# Reading a nanobody interface on ribosomal protein uL22

The surface this nanobody covers is a mostly helical patch of large ribosomal subunit protein uL22 from Thermomicrobium roseum, where valines and a leucine lie among charged side chains. All structures and binding outcomes here are computed, not measured.

Target: MEVRAMVREVRVSPQKARMVIDVIRGKPLRDALAVLQVLPQKTAPIALKLLRSAAANAEHNYDLDPDRLYVKRIYVDEGPRYKRWQPHARGRVGRKWRRTSHITVILDELPEKGAPRG

Starting nanobody: QVQLVESGGGLVQPGGSLRLSCVASGFTSADSSILYIGWFRQAPGKEREGLSLITADRSGATSYSDSVKGRFTISRDNAKNTVYLQMNSLKPEDTAVYYCVAIVYEDGVYYWYWGQGTQVTVSS

Numbering runs sequentially along each chain, with no antibody scheme. Each step edits the running best, initially the starting nanobody. CDR1, CDR2 and CDR3 are its variable loops.

## CDR3 and CDR2 against the valines

Step 1 makes Y110K and W112E in CDR3. Binder Y110 rests on target D22 and V23, and its backbone hydrogen-bonds to K27. Binder W112 touches target V23, I24, K27, D31 and V35 and hydrogen-bonds to the V23 backbone. Would this variant be predicted to bind better or worse than the running best?

Result: Far worse. No reliable binding arrangement emerges. Charged side chains probably cover the valines poorly, though the two effects cannot be separated.

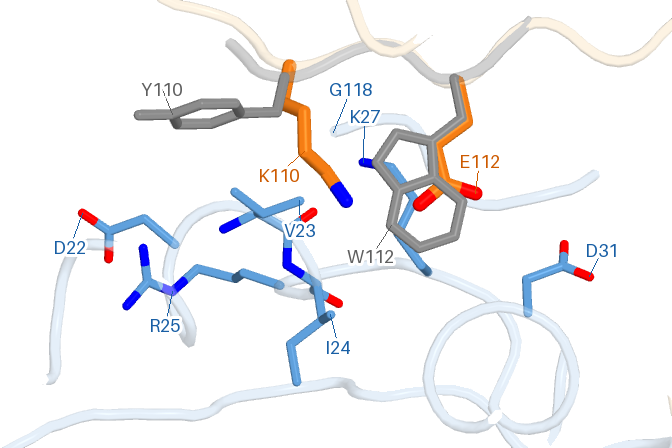
W112E and Y110K are overlaid on the earlier pose near target D22, V23, K27 and D31, with old side chains gray, new ones orange and target residues blue. Dashes in these pictures mark polar contacts in a single prediction; the text follows the consensus of the predictions, so the two can differ.

Step 2 makes L53D and Y111F. Binder L53, in CDR2, lies against target V38 and L39, while binder Y111 has no lasting contact. True or false: the edited binder is no longer expected to bind as well.

Result: True, by a wide margin. The binder cannot be placed with confidence, plausibly because aspartate brings a charge onto a greasy surface, although Y111F may contribute.

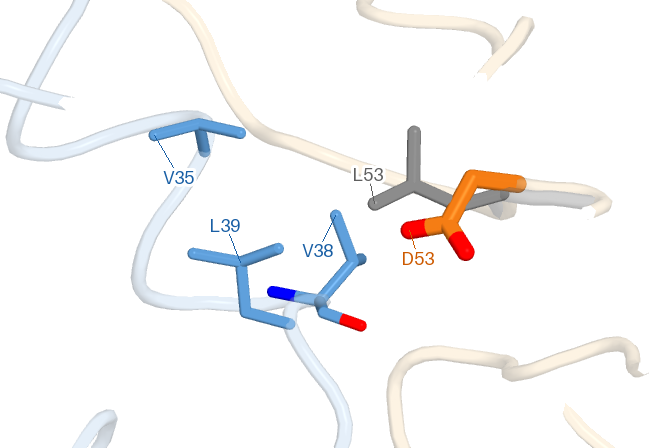
L53D is overlaid on the earlier pose beside target V35, V38 and L39.

## The outskirts of CDR1 and CDR2

Step 3 makes I34R in CDR1, where the isoleucine has no consistent target contact. Does it leave predicted binding unchanged?

Result: No, predicted binding goes up, and I34R is carried forward. The arginine finds no steady partner either, so the contacts do not explain the gain.

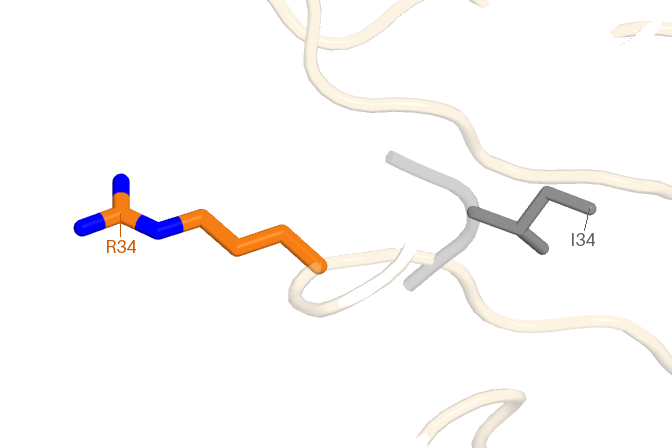
I34R appears with the old binder laid onto the new pose and no target residue close enough to draw.

Step 4 makes R58P, replacing a CDR2 arginine that does not regularly touch the target. Can this variant out-bind the running best in the prediction?

Result: No, it roughly ties, and R58 stays. Proline also makes no lasting contact, and the loop seems to tolerate its rigidity.

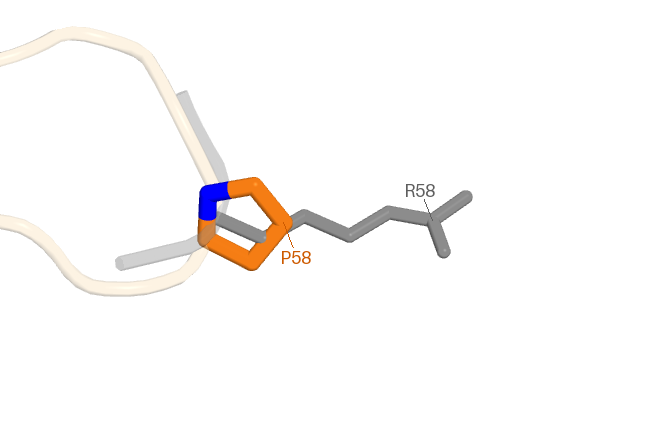
R58P is shown with no target residue within drawing range.

## The hydrophobic patch and its charged rim

Step 5 makes L53F, changing the leucine that meets target V38 and L39. Is the binder predicted to bind better?

Result: No, far worse. The ring touches target V35 and V38 but leaves L39. Binder W112 gains contact with target I24, and binder R48 moves away from the like-charged target R30, but binder G50 loses a backbone hydrogen bond to target A34. Shape apparently matters here as well as hydrophobicity.

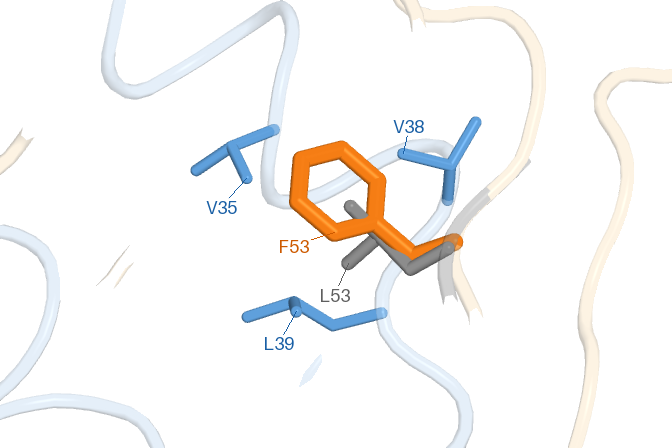
L53F is shown beside target V35, V38 and L39.

Step 6 makes I103T and Y110R in CDR3. Both old residues touch target V23, and the tyrosine also meets D22 and K27. Would modelled binding be better or worse than for the running best?

Result: Far worse, with no dependable pose. Both edits make the cover over target V23 more polar, which may be the cause.

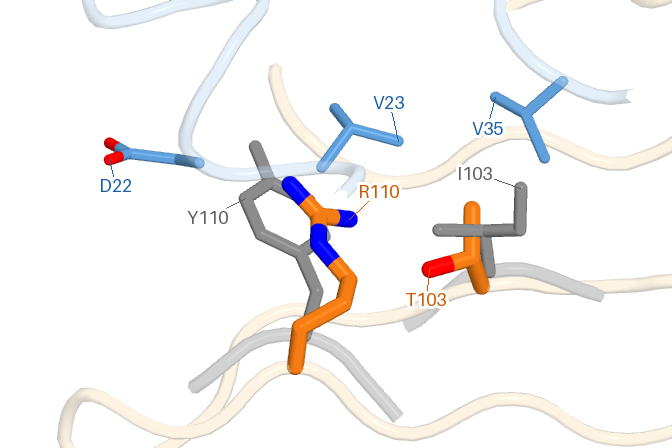
Y110R and I103T are shown with target D22, V23 and V35.

Step 7 makes Y110A alone, removing the ring that lies on target D22 and V23. True or false: the binder is no longer predicted to bind as well.

Result: True, it is expected to bind less well. Alanine keeps the contact with target V23 and the backbone bond to K27 but misses D22. The ring's broad surface probably supplies useful packing.

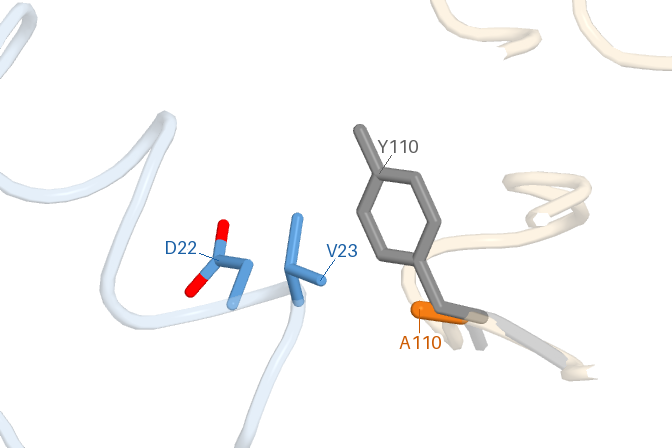
Y110A is shown beside target D22 and V23.

Step 8 makes L53Q and W112Y. The leucine touches target V38 and L39; the tryptophan spans target V23, K27, D31 and V35 and bonds to the V23 backbone. Does this pair leave computed binding unchanged?

Result: No, computed binding drops sharply. No convincing complex forms. Polar glutamine may suit the leucine's hydrophobic site poorly, but this step isolates neither edit.

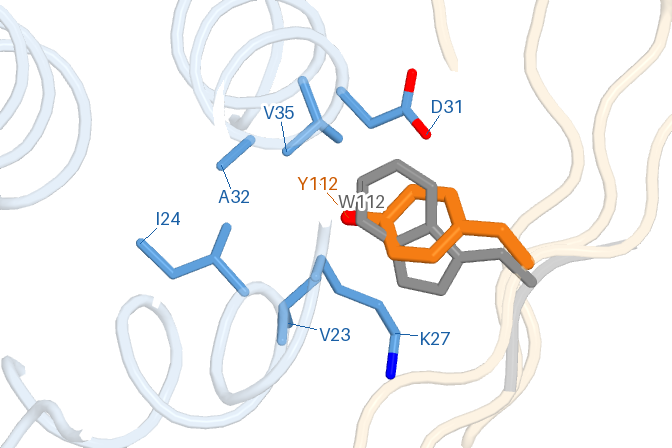
W112Y is overlaid on the earlier pose among target V23, K27, D31 and V35.

Step 9 makes Y110L and W112Q, replacing both rings that meet target V23 and K27. Can this variant be expected to out-bind the running best?

Result: No, it falls far short. Its placement on the target is uncertain. As in step 1, losing both aromatic surfaces is a likely reason.

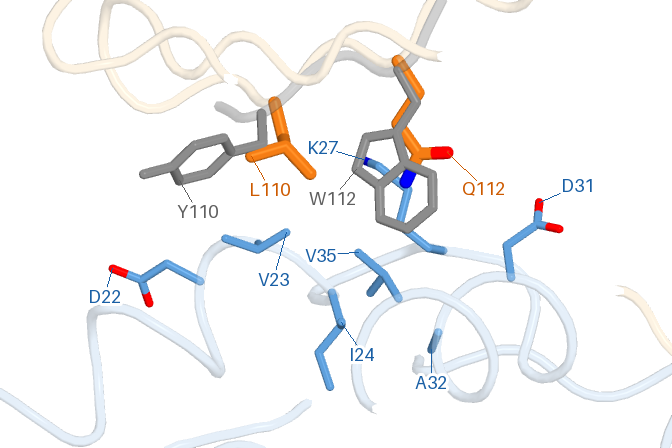
W112Q and Y110L are overlaid on the earlier pose near target D22, V23, K27 and V35.

Step 10 makes L35T and W112Y. Binder L35, in CDR1, has no stable contact, while binder W112 covers target V23, K27, D31 and V35. Is the binder predicted to bind better?

Result: Yes, better, and both edits join I34R in the running best. Tyrosine keeps those contacts and the hydrogen bond to the target V23 backbone, while binder I103 shifts from target V23 to V35. Like tryptophan, tyrosine offers a ring with a hydrogen-bond donor. Binder T35 makes no steady contact, yet neither edit can take sole credit. In hindsight, L53Q looks the likelier problem in step 8.

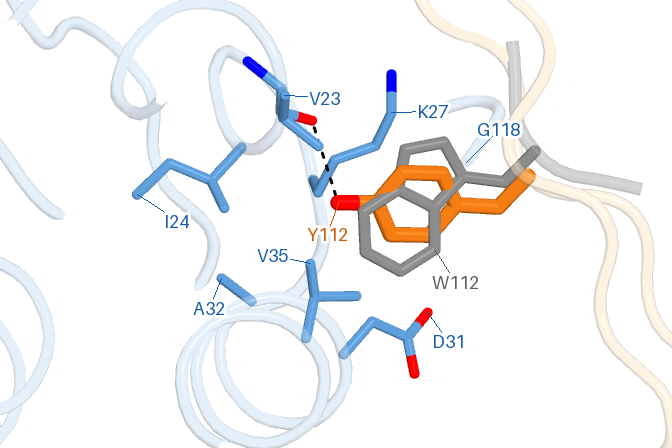
W112Y is shown among target V23, K27, D31 and V35.

## CDR3 beside target D22

Step 11 makes Y110M, again at the ring over target D22 and V23. Would predicted binding be better or worse than for the running best?

Result: Worse. Methionine holds target V23 and the backbone bond to K27 but loses D22, which forms a salt bridge with binder R34. A flexible chain seems a poor substitute for the flat ring.

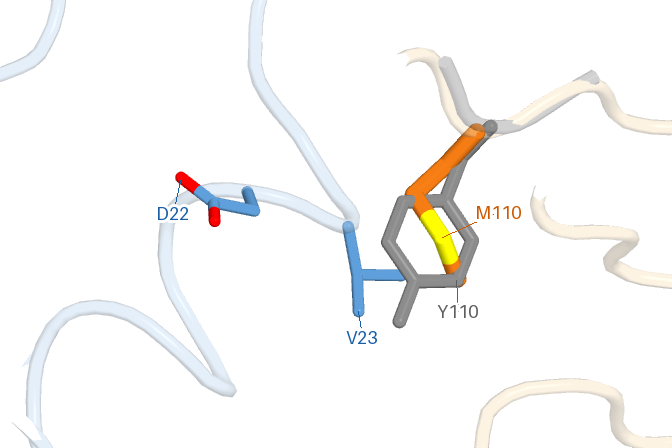
Y110M is shown beside target D22 and V23.

Step 12 makes Y110E and Y113H. Binder Y110 contacts target D22, V23 and K27, whereas binder Y113 has no regular partner. True or false: modelled binding no longer matches up to the running best.

Result: True, modelled binding is much weaker. Glutamate keeps target V23 and K27 but loses D22, perhaps through charge repulsion, though Y113H may share the blame. Binder R34 reaches target M19 and D22, while binder E47 loses its salt bridge to target R52.

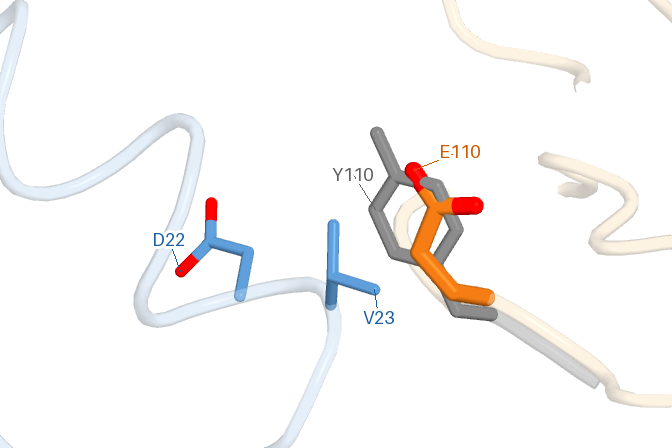
Y110E is shown beside target D22 and V23.

## Across the patch, from target V23 to L39

Step 13 makes L53W and Y112T. The leucine sits on target V38 and L39, and the tyrosine on target V23, K27, D31 and V35. Does predicted binding stay unchanged?

Result: No, it falls steeply. The binder shifts, with tryptophan touching only target V38 and threonine just grazing K27. Binder E47 and R48 lose target R52 and A34, respectively. Excess bulk at one site and too little at the other may both matter.

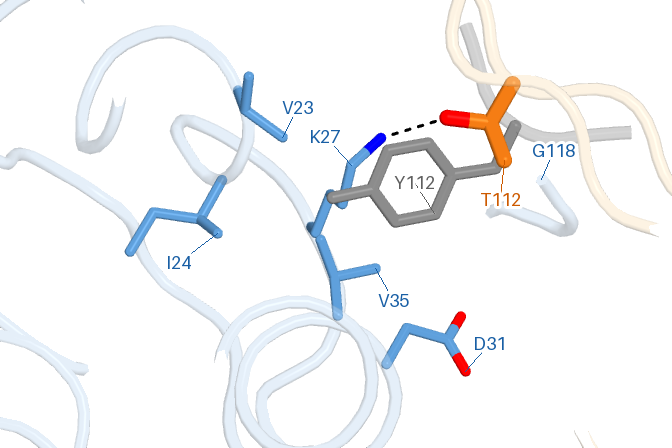
Y112T is shown among target V23, K27, D31 and V35.

Step 14 makes L53Y and Y112F, changing the same leucine and the tyrosine that hydrogen-bonds to the target V23 backbone. Can this variant out-bind the running best in the prediction?

Result: No, it falls far short. Phenylalanine preserves the packing but cannot make that bond, and binder Y53 touches target V38 without L39. Binder G50 gains a backbone bond to target Q37, while binder E47 loses target R52. Step 5 suggests that a ring at 53 could explain much of the drop.

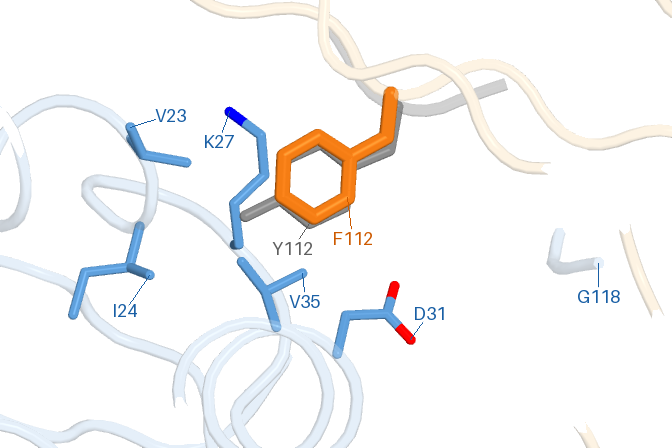
Y112F is shown among target V23, K27, D31 and V35.

Step 15 makes Y36F and Y110I. Binder Y36, in CDR1, leans on target L39, and binder Y110 meets target D22, V23 and K27. Is the binder expected to bind better?

Result: No, far worse. Phenylalanine makes no lasting contact, and isoleucine keeps target D22 and V23 but loses the backbone bond to K27. The bridge from binder E47 to target R52 also goes. Either edit might disturb how the binder sits.

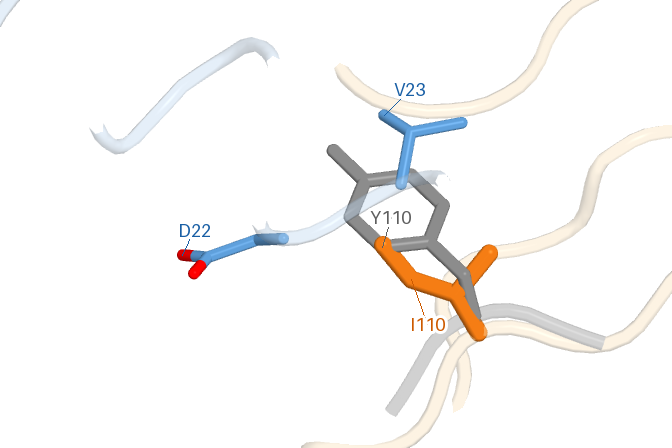
Y110I is shown beside target D22 and V23.

## The whole interface

The overall best comes from step 10. It carries I34R, L35T and W112Y and is predicted to bind far better than the start.

Final nanobody: QVQLVESGGGLVQPGGSLRLSCVASGFTSADSSRTYIGWFRQAPGKEREGLSLITADRSGATSYSDSVKGRFTISRDNAKNTVYLQMNSLKPEDTAVYYCVAIVYEDGVYYYYWGQGTQVTVSS

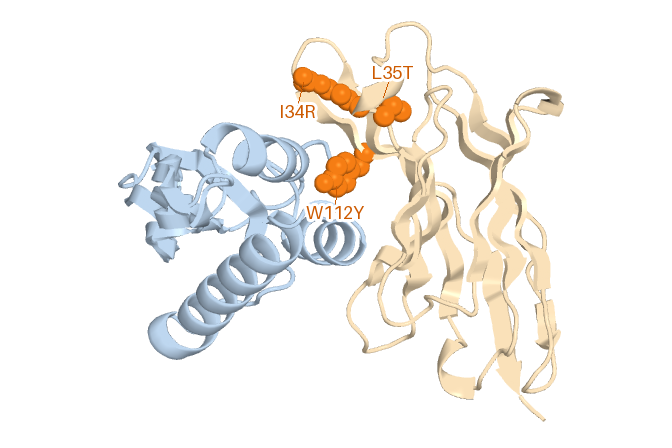
The final complex shows the target in pale blue and the binder in pale orange, with side chains that differ from the start as orange spheres.

The predictions favor leucine at binder position 53, against target V38 and L39, and tyrosine at 110, over target D22 and V23. At 112 they favor a ring that can hydrogen-bond to the target V23 backbone, with tyrosine alongside binder T35 faring best. Arginine at 34 helps for reasons the contacts leave open.

Around these, the best design keeps binder Y36, F40 and I103 on the hydrophobic patch, with salt bridges from binder E47 and R48 to target R52 and D31, though none of these residues is tested alone. The predictions argue against rings at 53 and non-aromatic replacements at 110. From paired edits only, they also discourage polar side chains at 53 and giving up the ring at 112.